# A helical minibinder against a fungal cyanovirin-N domain protein

The target was a cyanovirin-N domain-containing protein from Xylariales, and the starting design was a minibinder of 83 residues.

Target sequence: MKLLTIITLQAALSGVSAAPAPNDCLVKQRSKLKSCNGFSVDTGTSNNLAFLHAECLGYDDKGGKWTKVETGIDLNKCLANVDGHLNGRKNGNFKVHCDNVYVALDSASGVVNLTANCVGPLLKRQTSIDLGQFVTVDNGGLVCFGQN

Starting design: QDRFEVYKQVLRKAYREIRSKGVTNAEEVDKILFKHLKESGGAGKKEHKEEFEKFKKENPNSPVVKRVKFYQQYHRALRESSQ

The binder laid its fourth helix across the target's strands. Phe70 and Tyr74 sat around target Phe51 and His53, Asn61 held one end of the interface from the preceding loop, and Leu78 and Ser81 held the other near target Leu49.

All structures and effects on binding described here came from a predictive model, not from experiment. Each trial was compared with the parent sequence, the best design up to that point. Residues belong to the binder unless marked as the target's.

1. The first replacement was Ala77 to Leu, at a site in the fourth helix that rested against target Phe51 and Asp74. Predicted binding was reduced, and the model could not place the variant with confidence. A methyl group may have been about all that this close approach to the target could accommodate.

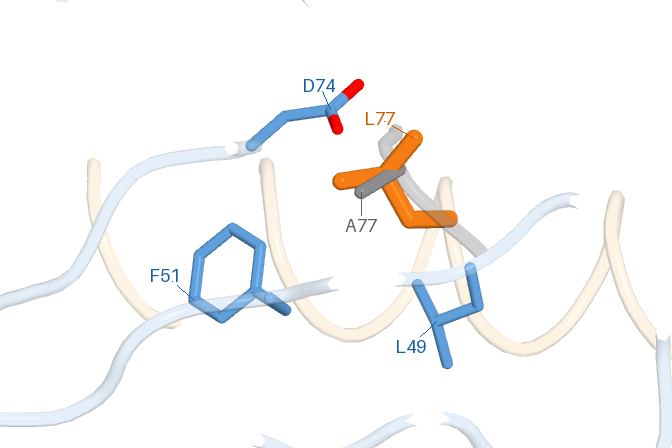
Ala77 to Leu near target Leu49, Phe51 and Asp74, with the old side chain in gray, the new one in orange and target residues in blue. Each close-up shows one of several predicted models, with close polar atoms joined by dashes; the discussion ignores those that don't recur across predictions.

2. Asn61 to His was paired with Ser81 to Phe. Asn61 had hydrogen-bonded to target Asp61 and Asn139, while Ser81 lay against target Asn48 and Leu49, sharing a backbone hydrogen bond with the former. The variant ranked worse and had no reliable binding arrangement. Either ring might have crowded a site previously filled by a small polar group.

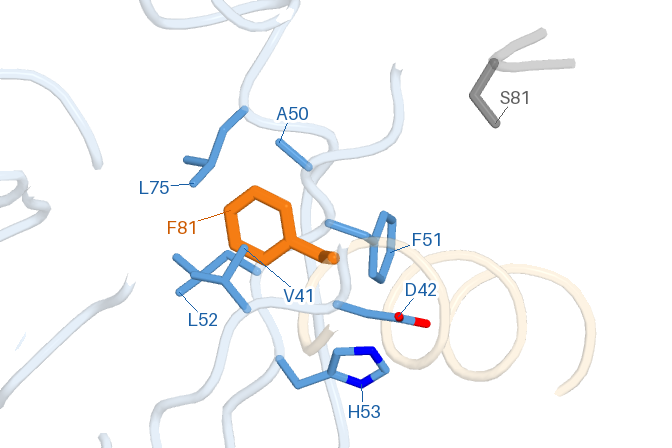
Ser81 to Phe, with the variant laid onto the earlier design's pose, near target residues including Asp42, Phe51 and His53.

3. Ala26 to Pro, in the second helix and without steady target contact, accompanied Ser81 to Gln beside target Asn48 and Leu49. By the model, this design was less likely to bind, and its placement was uncertain. Proline could have disturbed the helix, or glutamine could have been too long for its site.

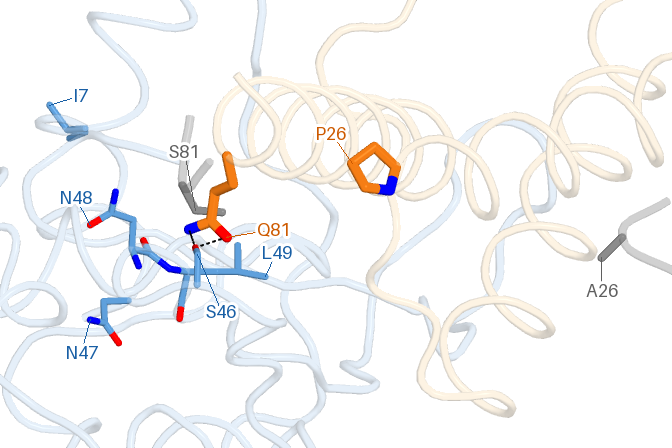
Ser81 to Gln and Ala26 to Pro, with target Ile7, Ser46, Asn47, Asn48 and Leu49.

4. Ser81 to Arg, at that same site, came with Lys66 to Glu. Lys66 had touched target Val69 and donated a hydrogen bond to the backbone of target Asn139. The result was a poorer predicted binder with no dependable docking. Glutamate could not have donated that bond, although the bulk of arginine was an equally possible cause.

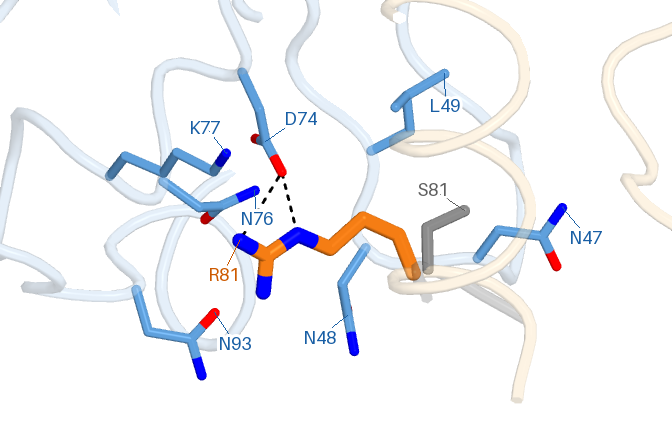
Ser81 to Arg among target Asn47, Asn48, Leu49, Asp74 and Lys77.

5. Phe70 to Arg altered the middle of the interface, where the ring covered target Phe51, His53, Glu70, Thr71 and Gly72. The design ranked worse, and no trustworthy complex emerged. Burying a charge against this patch was probably costly, even with a target glutamate nearby.

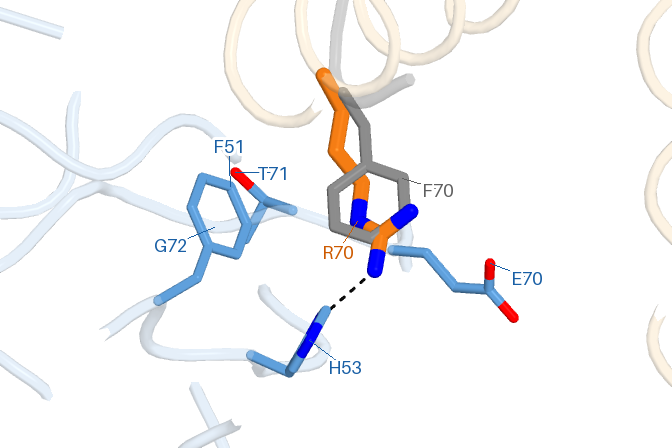
Phe70 to Arg beside target Phe51, His53, Glu70, Thr71 and Gly72.

6. Phe70 to Met, on the same central patch, was combined with Asp2 to Ser, in a loop with no steady target contact. Predicted binding was greatly improved, and the variant became the parent sequence. Met70 kept the ring's partners except target His53, which now met Arg19; that arginine also hydrogen-bonded to target Ser40. A flexible nonpolar chain may have fitted the patch better, but a contribution from Ser2, which stayed clear of the target, could not be excluded.

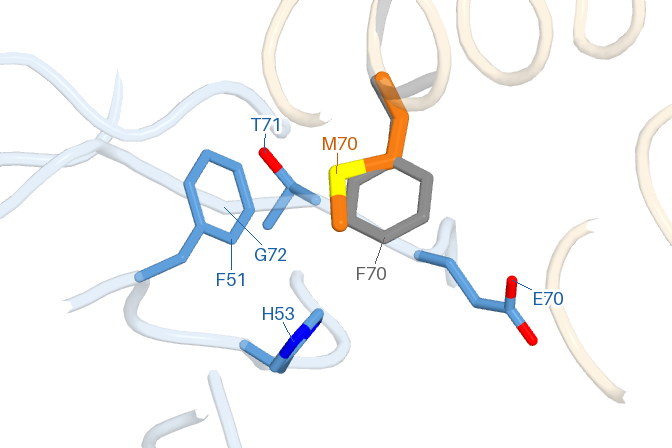
Phe70 to Met beside target Phe51, His53, Glu70, Thr71 and Gly72.

7. Tyr15 to Ser changed a residue of the first helix that both leaned on target His53 and hydrogen-bonded to it. Predicted binding was reduced. Serine made no lasting contact, and Arg19 lost target Ser40 and His53 as well. The tyrosine ring had apparently helped to hold this helix against the target.

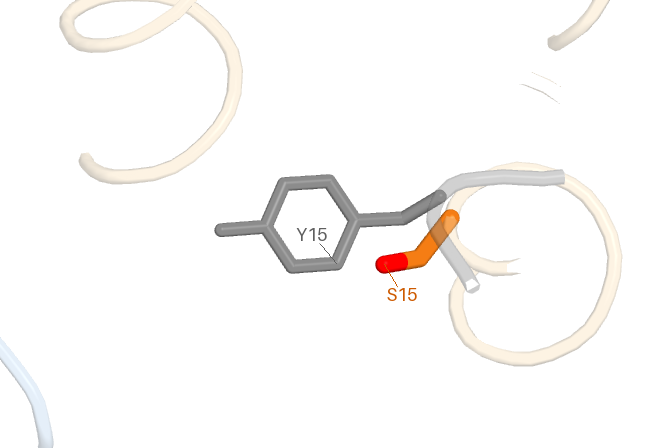
Tyr15 to Ser, with the old binder laid onto the new pose and no target residue close enough to be drawn.

8. Ala77 to Asn and Leu78 to Tyr changed neighbors that lay against target Phe51 and Asp74, and target Leu49, respectively. The pair ranked far worse, leaving the model unsure where the binder sat. Both side chains were larger and more polar than before, and either could have spoiled the close fit.

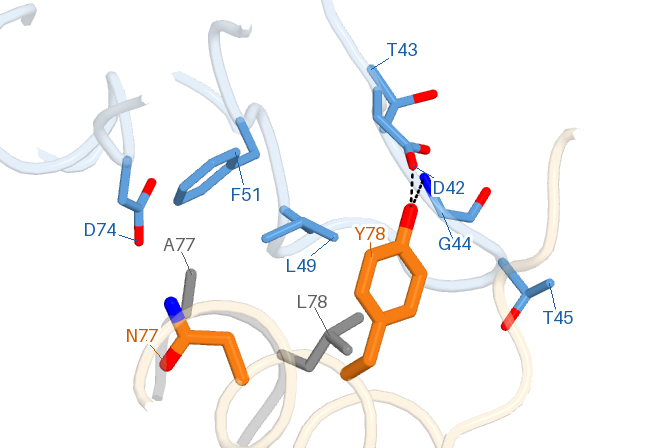
Leu78 to Tyr and Ala77 to Asn near target residues including Asp42, Leu49, Phe51 and Asp74.

9. Asn61 to Gly was tried with Arg67 to Lys. The asparagine had hydrogen-bonded to target Asp61 and Asn139, and the arginine, in the fourth helix, had formed a salt bridge with target Glu70. The variant was a poorer predicted binder. Gly61 only grazed the target, and Lys67 touched target Glu70 without the salt bridge; contacts made by Arg19 and Leu78 also disappeared. Weaker anchoring at either edited site might have loosened the wider interface.

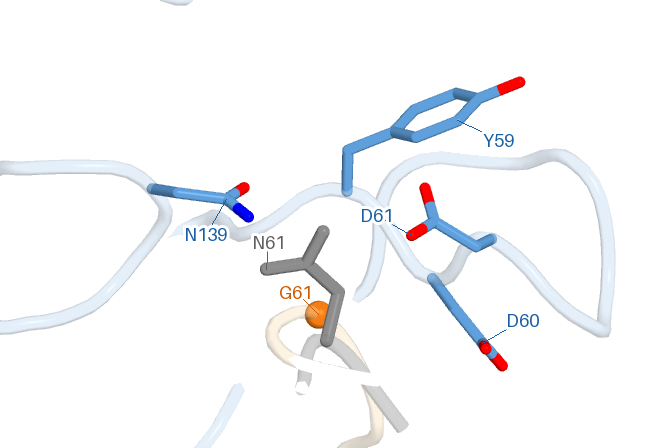
Asn61 to Gly beside target Tyr59, Asp60, Asp61 and Asn139.

10. Tyr74 to Ala and Arg76 to Asn both fell in the fourth helix. Tyr74 had hydrogen-bonded to target Asp42 and covered target Phe51 and His53, while Arg76 had bonded to the backbone of target Asn148, close to the like charge of target Lys77. This design ranked worse. Of those partners, Ala74 kept only target Phe51, and Asn76 kept none. The binder shifted, bringing Tyr15 to target Thr71 and Arg16 to target Glu70 but breaking the hydrogen bonds of Asn61. The new contacts and any relief of repulsion seemed not to repay the losses.

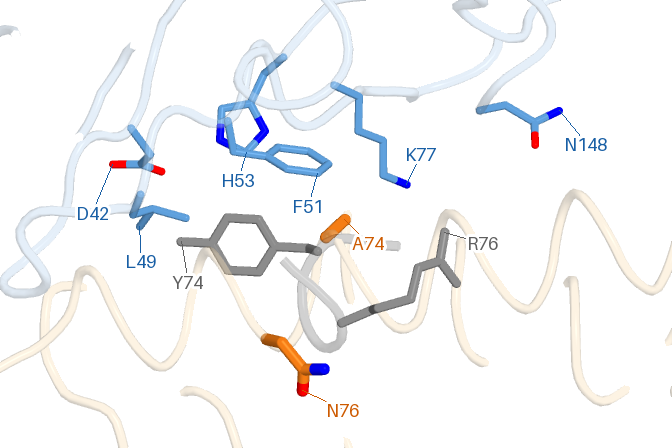
Tyr74 to Ala and Arg76 to Asn, with target Asp42, Leu49, Phe51, His53, Lys77 and Asn148.

11. Leu78 to Glu replaced the side chain resting on target Leu49. Predicted binding fell sharply. Glutamate merely brushed target Asn47 and Leu49, and Arg19 lost its contacts, although Tyr74 reached target Leu49 and Pro63 reached target Val69. A carboxylate, which favors water, was probably a poor substitute in a contact between two leucines.

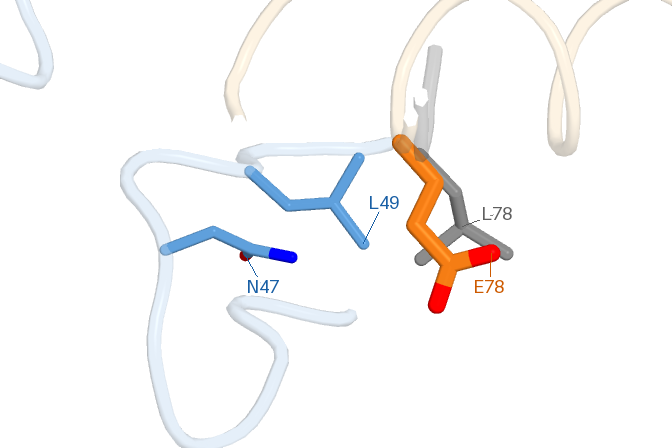
Leu78 to Glu beside target Asn47 and Leu49.

12. Glu58 to Val, in the third helix and in marginal contact with target Lys62, was joined by Met70 to Asn on the central patch around target Phe51. By the model, the variant was much less likely to bind, and it found no well-defined position. A need for nonpolar character at position 70 would fit both this result and the earlier arginine, though the valine's effect was not separated.

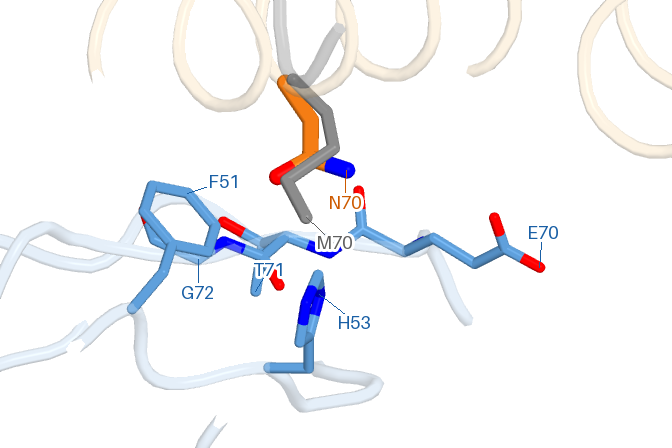
Met70 to Asn beside target Phe51, His53, Glu70, Thr71 and Gly72.

13. Ser62 to Leu changed a loop residue that scarcely reached target Asp60. It ranked far worse, with no credible placement on the target. So faint a contact did not explain the result; serine may instead have shaped the turn into the fourth helix.

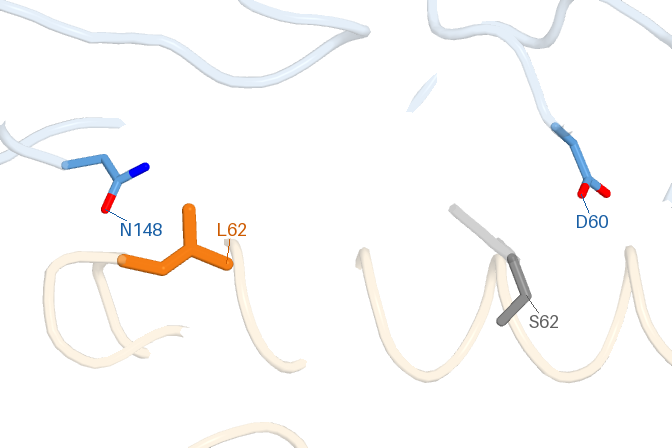
Ser62 to Leu, with the variant laid onto the earlier design's pose, near target Asp60 and Asn148.

14. Tyr15 to Gln again changed the residue that lay on target His53 and hydrogen-bonded to it. The model judged the variant less likely to bind. Like serine, glutamine made no steady contact, and Arg19 again let go of the target. Hydrogen-bonding capacity without an aromatic surface appeared insufficient here.

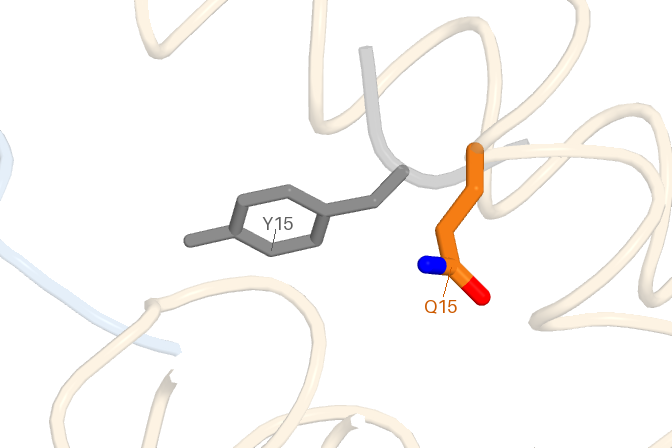
Tyr15 to Gln, with the old binder laid onto the new pose and no target residue within drawing distance.

15. Asn61 to Ala, at the loop site bonded to target Asp61 and Asn139, was made with Lys69 to Gln, at a fourth-helix site lacking steady target contact. Predicted binding was reduced. Ala61 only skimmed target Asn139, Gln69 remained unengaged, and Asn59, Pro63 and Lys66 each lost an interaction. Asparagine may have organized this end of the interface, although it was never replaced alone.

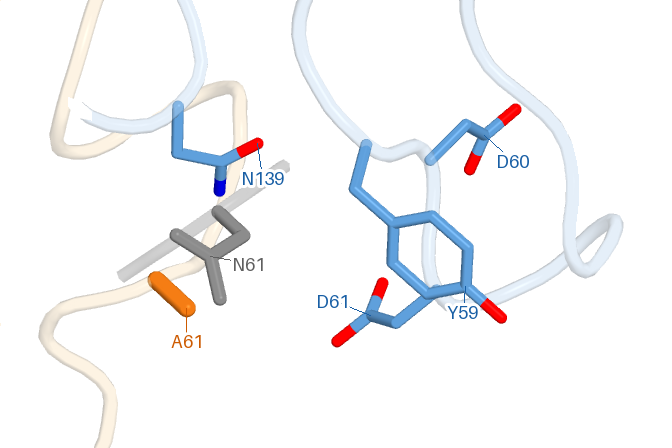
Asn61 to Ala beside target Tyr59, Asp60, Asp61 and Asn139.

16. His75 to Ala altered a fourth-helix position that had no steady contact with the target. The design ranked far better and was carried forward as the parent sequence. Alanine made no contact either, but Arg16 gained a salt bridge with target Glu70 and Pro63 settled on target Gly58. Asn61 exchanged its earlier hydrogen bonds for one from its backbone to target Asn139, and Asn59 left target Lys62. The benefit was presumably indirect, perhaps from alanine's strong preference for helices or from easier packing within the binder.

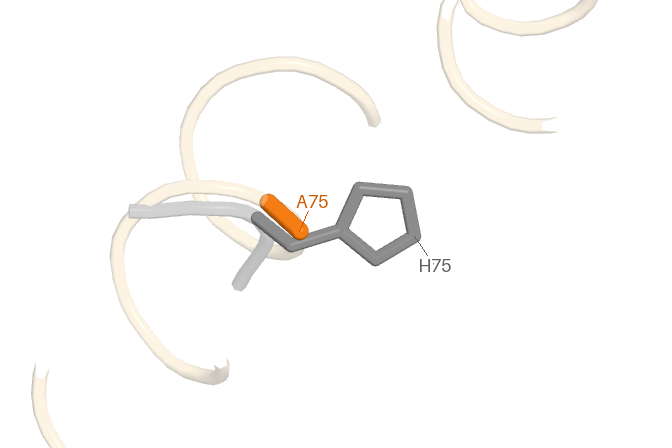
His75 to Ala, with no target residue near enough to be drawn.

17. Tyr15 to Trp was combined with Arg67 to Met. In the parent sequence both residues touched target Glu70, and Tyr15 also lay on and hydrogen-bonded to target His53. The variant was a better predicted binder and became the new parent sequence. Trp15 gave up the hydrogen bond but extended its reach to target Phe51, while Met67 added target Val69. Phe4 met target Asp60 and Thr67, and Glu5 paired with target Lys65, although Pro63, Tyr71 and Tyr74 each lost a contact. Broader nonpolar coverage was a plausible cause, but neither replacement could be credited alone.

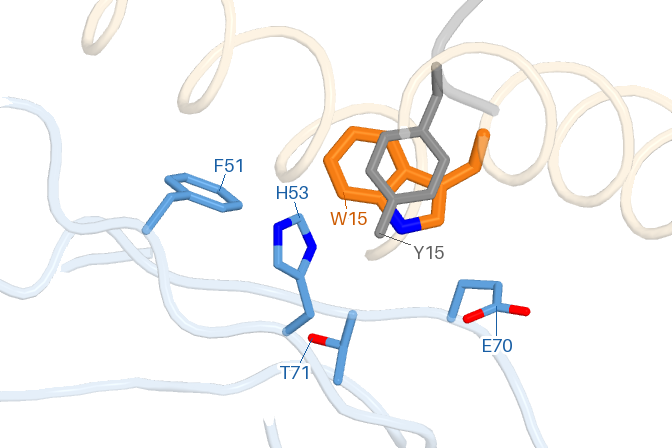
Tyr15 to Trp beside target Phe51, His53, Glu70 and Thr71.

18. Tyr74 to Trp was paired with Ser81 to Glu. Tyr74 had hydrogen-bonded to target Asp42 and touched target Phe51, while Ser81 nestled against target Asn47, Asn48 and Leu49. Predicted binding was greatly reduced. Trp74 kept both partners and added target His53, whereas Glu81 lost the backbone bond to target Asn48 and bonded instead to target Thr45 and Ser46. Trp15 and Lys66 gained hydrogen bonds, but Trp15 and Gln73 left target Phe51, and Lys8 left target Val69. Either larger side chain may have disturbed central packing that mattered more than the added bonds.

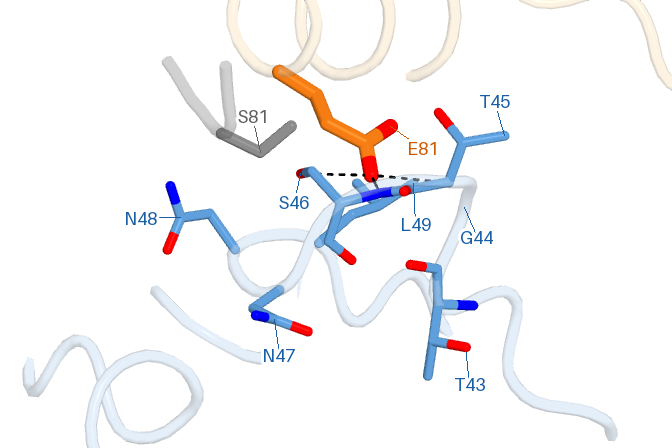
Ser81 to Glu along the target's stretch from Thr43 to Leu49.

The best design was that of trial 17, carrying Asp2 to Ser, Tyr15 to Trp, Arg67 to Met, Phe70 to Met and His75 to Ala. It ranked far better than the starting design, and the model was confident of its interface.

Final design: QSRFEVYKQVLRKAWREIRSKGVTNAEEVDKILFKHLKESGGAGKKEHKEEFEKFKKENPNSPVVKMVKMYQQYARALRESSQ

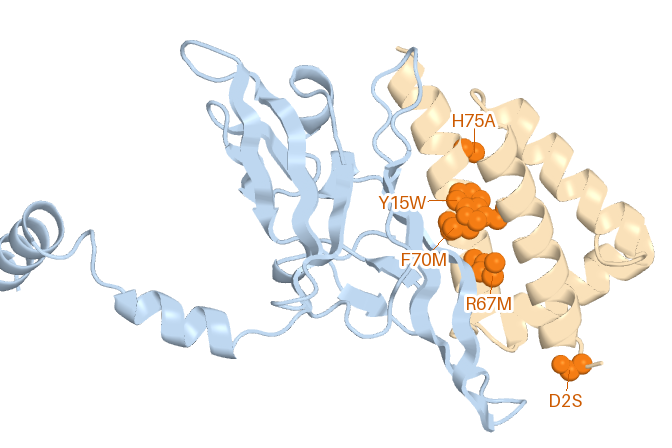
The whole final complex, with the target in pale blue, the binder in pale orange and the side chains that differ from the start as orange spheres.

Against this target, the predictions favored a nonpolar core drawn from the first and fourth helices: an aromatic ring at position 15 by target His53, methionine at 70 beside target Phe51, and leucine at 78 on target Leu49. The best design also placed Met67 on target Val69 and kept Tyr74 bonded to target Asp42. Around this core, Glu5, Arg16, Lys66 and Glu80 formed salt bridges, though their individual worth was not established.

The predictions also favored small residues, namely alanine at 75 and 77 and serine at 62 and 81, along with asparagine at 61. The evidence for 61 and 81 came only from paired replacements. Designs ranked worse with charged or polar side chains at 70 or 78, without a ring at 15, or with added bulk at 62, 77 or 81.